The target is an ANR family transcriptional regulator from Alphabaculovirus.

Target sequence: MENFREAVRLARTFERIGWYGKSLDSWLLAVHFLQQTNDGDASSIIAVCERNAARMRAELTRRDRLHKVVLIK

Starting nanobody, numbered sequentially along the chain: QVQLQESGGGLVQAGGSLRLSCAASGRTSSIDAYGWFRQAPGKEREFVTAIMAKGPATNYADSVKGRFTISRDNAKNTAYLQMNSLKPEDTAVYYCAGLTLGDLFDDTDDWYWGQGTQVTVSS

Predicted complex (target, then binder):
Amino acid sequence: MENFREAVRLARTFERIGWYGKSLDSWLLAVHFLQQTNDGDASSIIAVCERNAARMRAELTRRDRLHKVVLIK
Amino acid sequence: QVQLQESGGGLVQAGGSLRLSCAASGRTSSIDAYGWFRQAPGKEREFVTAIMAKGPATNYADSVKGRFTISRDNAKNTAYLQMNSLKPEDTAVYYCAGLTLGDLFDDTDDWYWGQGTQVTVSS
């Protein structure tokens, strides 16, 4: 569980400093650690991590759209 | 709680350099990231750069990439902003910020702000 908690802390920190790609990777790493446990409580926590990963994917899509607008020639 | 104090601001000519410091005190072991923000007169406060407290990860606003460098010294609980090739549009009050994440399951994270230091770049 230490690896899971560290991955979540990294994911939240990366989000707050604006590094959404690494935040996404860290959320997915957190899911990976939970899926390797035989803990019956993991499913609700995995759902939280997956919702946060989805938020980071959305932020990357928004940033990509803004970047494309700036580069229109 | 965490207290932040900026220093190193001042007047500098365009093309010049300036180094800002941000000294943290209080519960400094709880700091997860340091950030620099700035606010020019009549404008909204904007993100400049941030660095993780534990690890090498940084992020920069596009307007400062290649000119500004953030660093930290965890032994001194201090973040630094090296500003090179300064332009008049860099004129602003620069704020240091410290991120503290709350309980991982309660999502009670806080930003702590310094009082700001003035940077003025003359043409």

However plausible they look, all structures and binding effects here are computed predictions, not measurements.

Q: The starting nanobody cannot be placed reliably on the target, so its contacts are unknown. What comes of mutating its CDR1 alanine 33 to phenylalanine?

A: The candidate ranks lower and is dropped. Its placement is also uncertain, so no contacts explain the result.

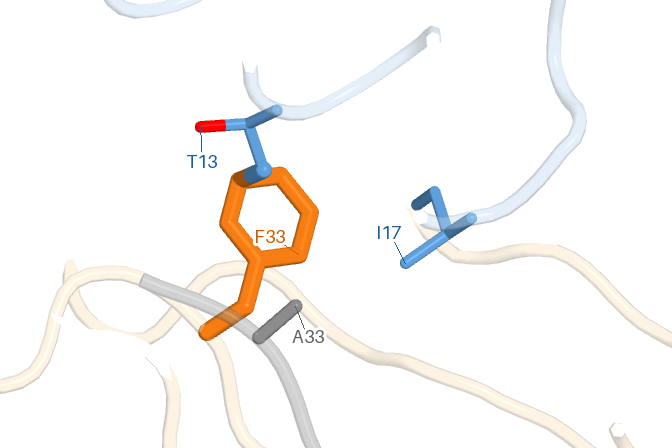
Alanine 33 to phenylalanine near target Thr13 and Ile17, with the old side chain gray, the new one orange and target residues blue. Only one of the repeated predictions is pictured each time, with dashes for its possible hydrogen bonds; the text counts only contacts that most of the models share.

Q: Still with no known contacts, how does the binder respond to phenylalanine 105 to arginine in CDR3?

A: It is predicted to bind worse, and the start remains the running best. No clear binding mode emerges, though trading an aromatic ring for a charge may remove useful nonpolar surface.

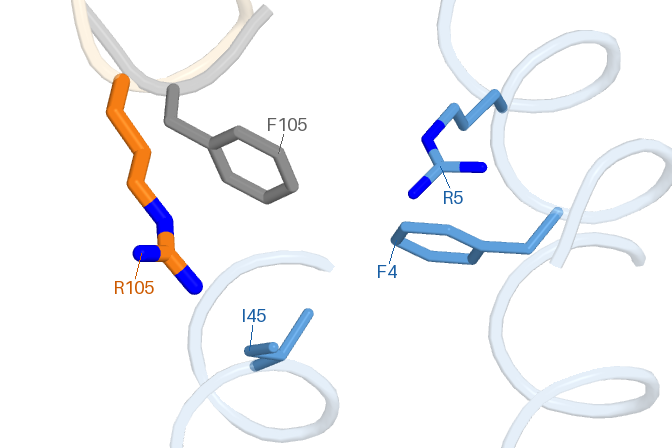
Phenylalanine 105 to arginine, with target Phe4, Arg5 and Ile45.

Q: Binder position 55, in CDR2, likewise has no established partner. What does glycine 55 to leucine do?

A: The mutation is predicted to be advantageous and is carried forward. The nanobody now takes a defined position, with Leu55 just brushing target Leu10. So light a contact hardly explains the gain; replacing a flexible glycine may also steady the loop.

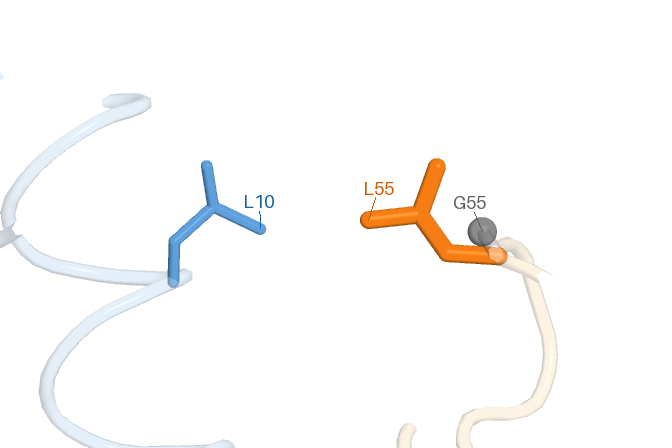
Glycine 55 to leucine, with target Leu10.

Q: In the running best, CDR2 Ala57 grazes target Phe14, while CDR3 Thr108 has no lasting contact. How do alanine 57 to valine and threonine 108 to serine fare together?

A: The pair ranks higher, and both are kept. Val57 rests against target Phe14, the backbone of binder Thr58 gains a hydrogen bond to target Trp19, and Ser108 remains unengaged. Fuller packing on the aromatic ring is a plausible cause, but neither mutation is tested alone.

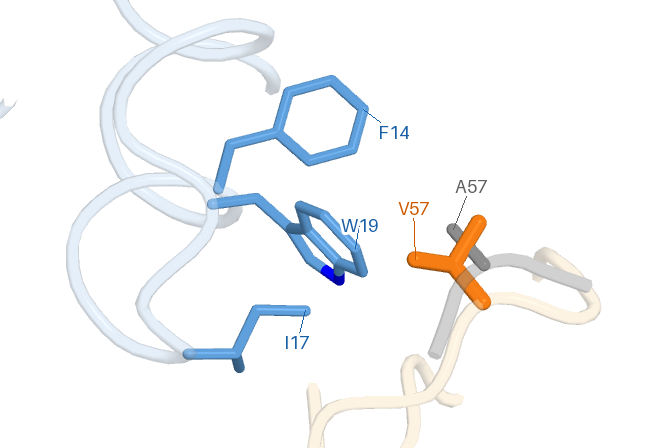
Alanine 57 to valine, with target Phe14, Ile17 and Trp19.

Q: The binder's CDR3 Leu101 lies against target Arg9 and Arg12, and its backbone hydrogen-bonds to Arg9. What follows from leucine 101 to tyrosine?

A: It is predicted to be tolerated, with no clear gain, so leucine stays. Tyr101 packs against both arginines and hydrogen-bonds to the side chain and backbone of target Thr13, while binder Leu104 reaches target Arg9. The backbone bond to Arg9 disappears, perhaps cancelling these additions.

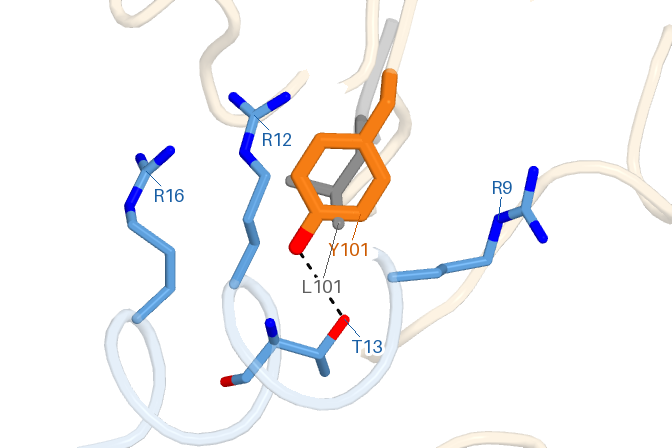
Leucine 101 to tyrosine, with target Arg9, Arg12, Thr13 and Arg16.

Q: Binder Leu99, in CDR3, sits against target Thr13 and Arg16. How does leucine 99 to threonine compare with the running best?

A: It is a far poorer predicted binder and is discarded. The nanobody no longer has a dependable placement. The shorter, more polar threonine probably cannot reproduce leucine's fit against the target helix.

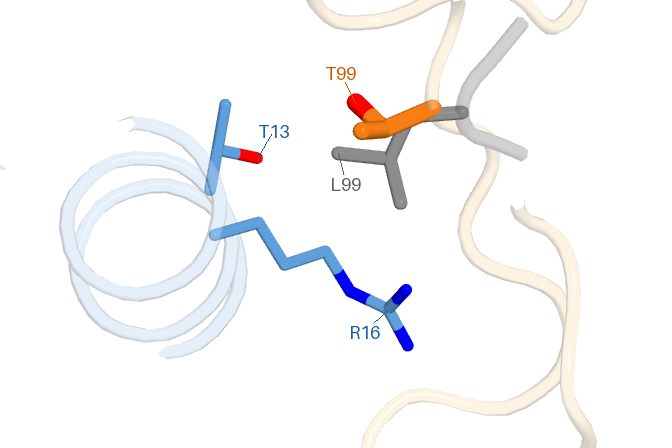
Leucine 99 to threonine, with target Thr13 and Arg16.

Q: Binder Asn59, in CDR2, hydrogen-bonds to the backbone of target Ile17 and leans on target Trp19. Binder Phe105 nestles among target Phe4, Val8, Trp27, Ile45, Val48 and Cys49. What happens with asparagine 59 to serine plus phenylalanine 105 to tyrosine?

A: The candidate ranks far lower, and neither mutation is kept. Its position on the target becomes uncertain. Serine may be too short for the hydrogen bond, and tyrosine's hydroxyl may suit the nonpolar pocket poorly, but this candidate cannot separate the two effects.

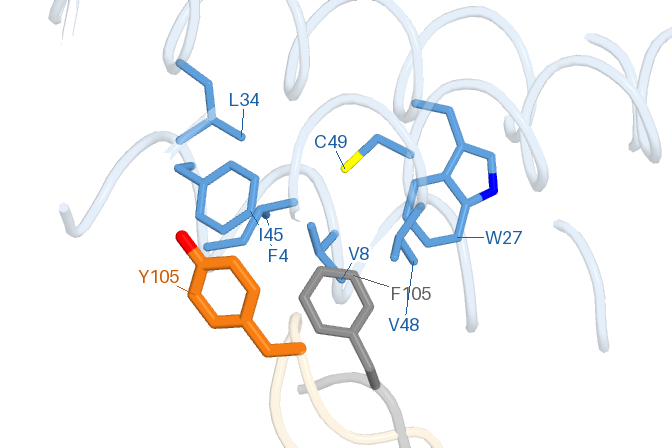
Phenylalanine 105 to tyrosine, overlaid on the earlier design's pose, with target Phe4, Val8, Trp27, Ile45, Val48 and Cys49.

Q: The binder's CDR1 Asp32 forms a salt bridge with target Arg9, and its CDR2 Ala50 meets target Ile17. What about aspartate 32 to histidine with alanine 50 to serine?

A: Together they are predicted to be damaging, and the running best stands. His32 only skims target Arg9 and Thr13, while Ser50 still contacts target Ile17. The lost salt bridge is a likely cause, although a hydroxyl beside isoleucine could also carry a cost.

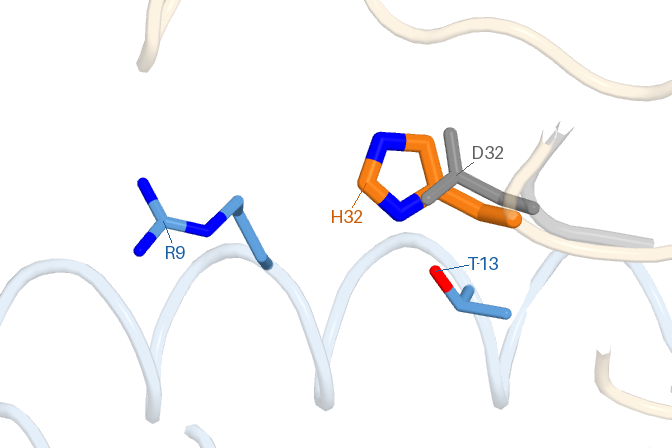
Aspartate 32 to histidine, with target Arg9 and Thr13.

Q: Binder Leu55 makes glancing contact with target Leu10. Where does leucine 55 to aspartate rank?

A: It ranks far lower, so leucine is retained. The complex can no longer be modelled with confidence. A carboxylate may be unwelcome beside the nonpolar target leucine, or may alter the loop's shape; either way, a lightly touching position can matter greatly.

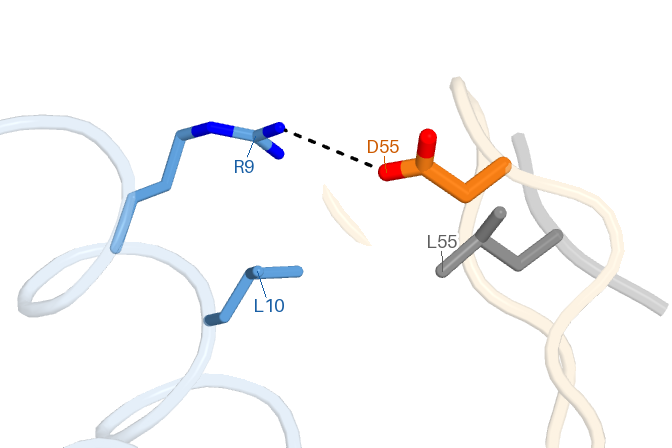
Leucine 55 to aspartate, with target Arg9 and Leu10.

Q: Binder Asp106, in CDR3, hydrogen-bonds through its backbone to target Arg12. What is the effect of aspartate 106 to phenylalanine?

A: Predicted binding is about the same, and the mutation is not adopted. Phe106 finds no steady partner, and binder Phe105 loses its packing with target Val8 and Cys49. The contacts do not explain why these losses cost so little.

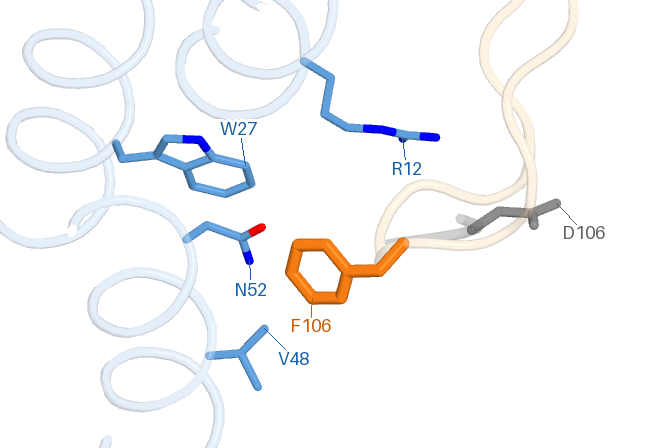
Aspartate 106 to phenylalanine, with target Arg12, Trp27, Val48 and Asn52.

Q: The backbone of binder Asp103, in CDR3, also bonds to target Arg12. How does aspartate 103 to asparagine fare?

A: This candidate is predicted to bind worse and is set aside. The backbone bond survives, so the contacts offer no direct explanation. Negative charge may help near this arginine-rich helix even without a steady salt bridge.

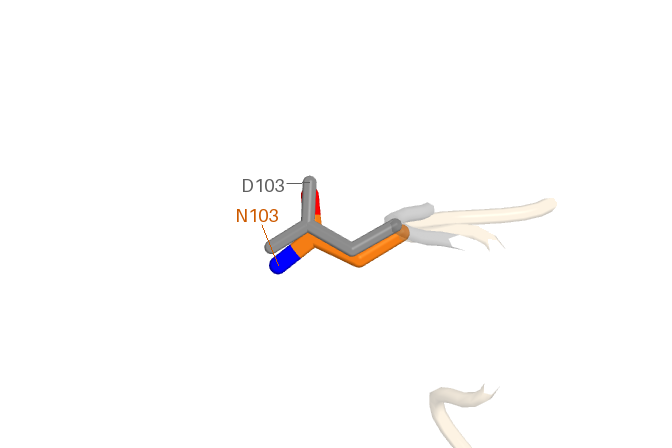
Aspartate 103 to asparagine, with no target residue close enough to draw.

Q: Binder Phe105 occupies the pocket lined by target Phe4, Val8, Trp27, Ile45, Val48 and Cys49. What does phenylalanine 105 to tyrosine do alone?

A: It ranks lower, and phenylalanine stays. Tyr105 keeps only faint contact with target Ile45 and Val48, suggesting that the pocket resists a polar hydroxyl. The drop is smaller than when asparagine 59 to serine accompanies it, implying that the serine adds its own penalty in that pair.

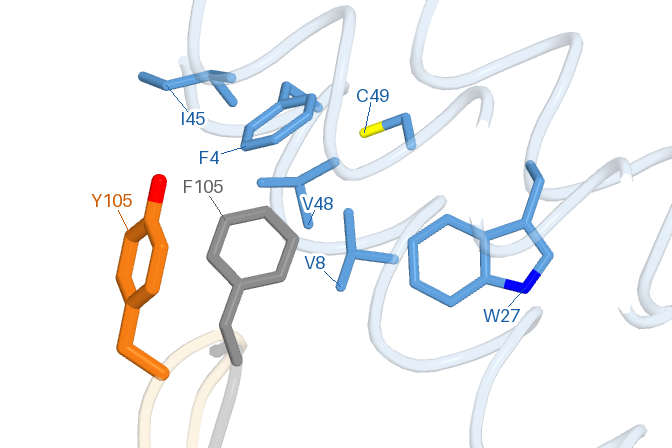
Phenylalanine 105 to tyrosine, with target Phe4, Val8, Trp27, Ile45, Val48 and Cys49.

Q: Binder Thr100, in CDR3, has no persistent contact with the target. What comes of threonine 100 to valine?

A: The result is a better predicted binder, which becomes the running best. Val100 has no steady contact either, and binder Asp106 loses its backbone bond to target Arg12, so contacts do not account for the gain. Swapping a hydroxyl for a methyl may improve packing within the nanobody.

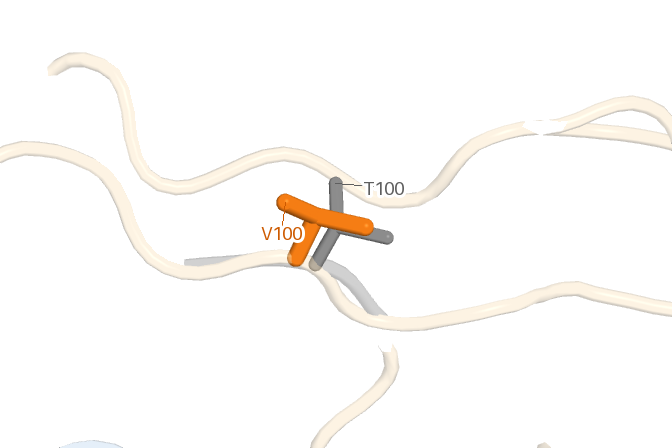
Threonine 100 to valine, with no target residue near enough to show.

Q: The binder's CDR3 Gly102 makes a backbone hydrogen bond to target Arg12. How does glycine 102 to serine compare?

A: It ranks about level, so glycine remains. Ser102 loses that bond, but binder Asp106 regains its own to target Arg12, and binder Asp110 forms a salt bridge with target Arg16. These exchanges may roughly balance.

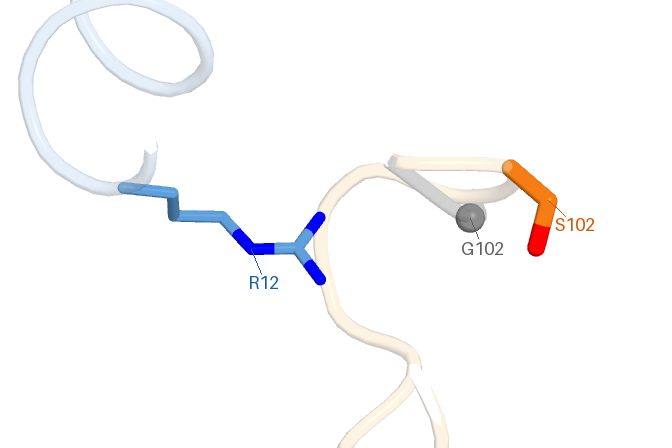
Glycine 102 to serine, with target Arg12.

Q: With binder Leu99 packed against target Thr13 and Arg16, what follows from leucine 99 to phenylalanine?

A: The mutation is predicted to be severely damaging and is rejected. Phe99 touches the same two residues. The backbone bond to target Arg12 is lost at binder Gly102 and gained at Asp106, while binder Asp110 pairs with target Arg16. These shifts hardly explain so large a drop. Since threonine also fares badly, the site probably needs leucine's particular size and shape.

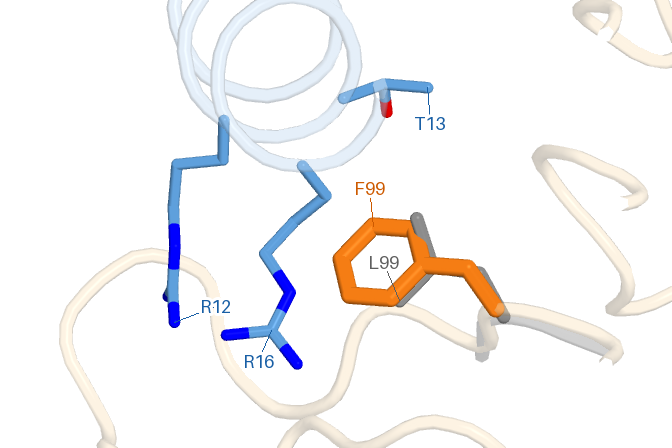
Leucine 99 to phenylalanine, with target Arg12, Thr13 and Arg16.

Q: Binder Leu55 still just reaches target Leu10. What happens with leucine 55 to methionine?

A: Methionine is predicted to be tolerated, but does not displace leucine. It makes the same light contact. Alongside the glycine and aspartate results, this suggests that a sizeable nonpolar side chain matters here more than its exact shape.

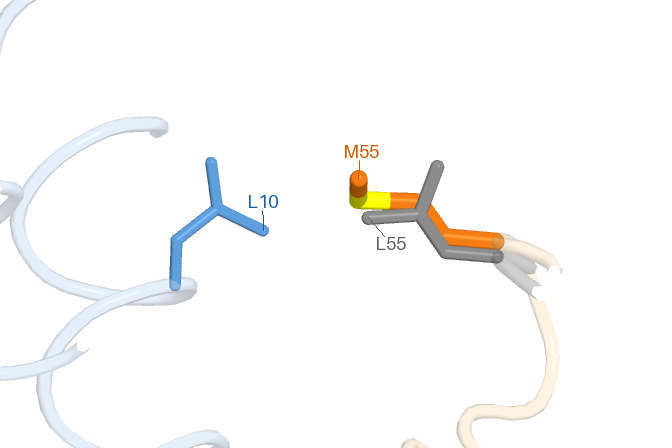
Leucine 55 to methionine, with target Leu10.

Q: Binder Ala50 touches target Ile17, while binder Asn59 bonds to that residue's backbone and rests on target Trp19. How do alanine 50 to serine and asparagine 59 to aspartate fare together?

A: The candidate is predicted to bind far worse and is dropped. It has no trustworthy placement. Aspartate lacks the amide that can donate a hydrogen bond to a backbone carbonyl, making it a reasonable suspect, though neither mutation is isolated.

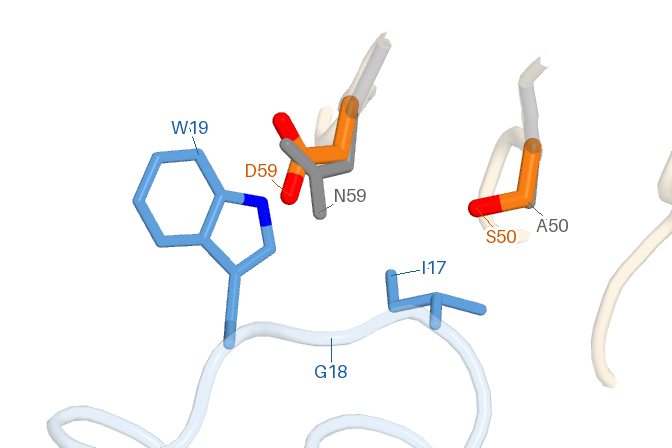
Asparagine 59 to aspartate and alanine 50 to serine, overlaid on the earlier design's pose, with target Ile17, Gly18 and Trp19.

Q: In CDR3, binder Leu104 lies against target Arg5 and Val8. Binder Asp109 has a salt bridge with target Arg12 and a backbone bond to target Arg16. What do leucine 104 to phenylalanine and aspartate 109 to glutamate do together?

A: They rank about even with the running best, which is unchanged. Phe104 packs against target Phe4, Val8 and Ile45, while binder Phe105 loses target Phe4. Glu109 has no stable partner, but binder Asp110 gains a salt bridge with target Arg16. Contacts seem to be redistributed without net benefit.

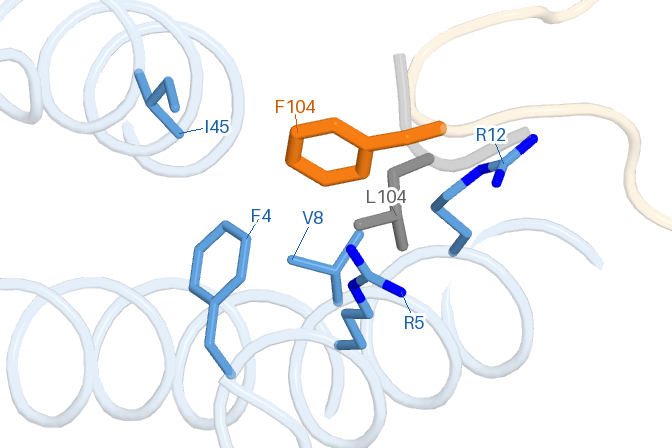
Leucine 104 to phenylalanine, with target Phe4, Arg5, Val8, Arg12 and Ile45.

Q: Given that binder Asp109 engages target Arg12 and Arg16, what does aspartate 109 to glutamate do alone?

A: It ranks higher and is kept. Glu109 itself holds no steady contact. Binder Leu101 gains a backbone bond to target Arg9 and packing with target Thr13, and the backbone bond to target Arg12 is gained at binder Asp106 but lost at Asp103. Binder Leu104 and Phe105 lose target Val8 and Phe4, respectively. The longer side chain may let the loop settle more favorably, a benefit that Phe104 appears to offset in the paired candidate.

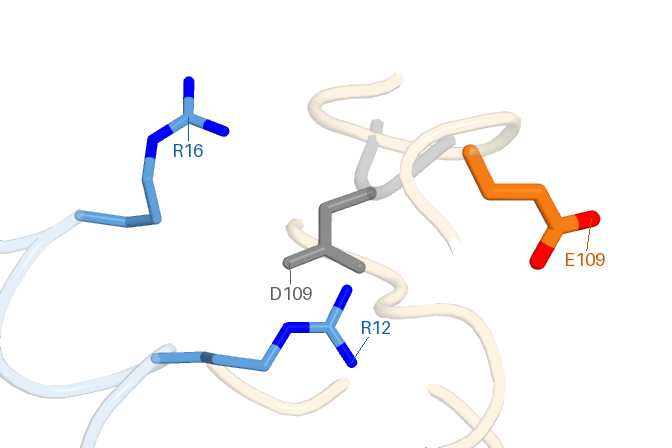
Aspartate 109 to glutamate, with target Arg12 and Arg16.

This candidate is the overall best, with a confidently modelled interface, and is predicted to bind far better than the start. It carries glycine 55 to leucine, alanine 57 to valine, threonine 100 to valine, threonine 108 to serine and aspartate 109 to glutamate.

Final sequence: QVQLQESGGGLVQAGGSLRLSCAASGRTSSIDAYGWFRQAPGKEREFVTAIMAKLPVTNYADSVKGRFTISRDNAKNTAYLQMNSLKPEDTAVYYCAGLVLGDLFDDSEDWYWGQGTQVTVSS

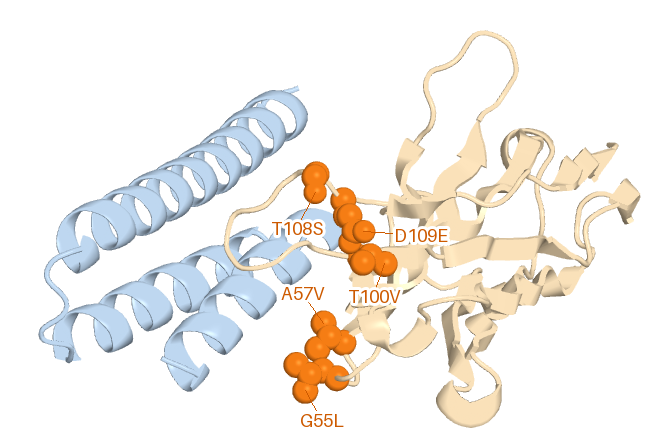
The whole final complex, with the target pale blue, the binder pale orange and side chains that differ from the start as orange spheres.

The predictions favor a binder that combines closely fitted nonpolar side chains with acidic partners for the target's arginines. In CDR3, that means Phe105 in the pocket of target Val8, Trp27, Ile45, Val48 and Cys49, and Leu99 against target Thr13 and Arg16. Binder Phe47, Ala50, Met52 and Val57 cover the patch around target Phe14 and Ile17, while binder Thr58 and Asn59 hydrogen-bond to target Trp19 and Ile17. Leucine or methionine suits binder position 55.

Binder Asp32, Asp103, Asp107 and Asp110 pair with target Arg9, Arg5, Arg12 and Arg16, respectively, supported by CDR3 backbone bonds and packing from binder Leu101 and Trp111. The binder's Val100 and Glu109 are favored without steady contact, possibly through loop shape. The predictions argue against threonine or phenylalanine at binder position 99, tyrosine or arginine at 105, glycine or aspartate at 55, and asparagine at 103. On the weaker evidence of paired mutations, they also favor leaving binder Asp32, Ala50 and Asn59 in place.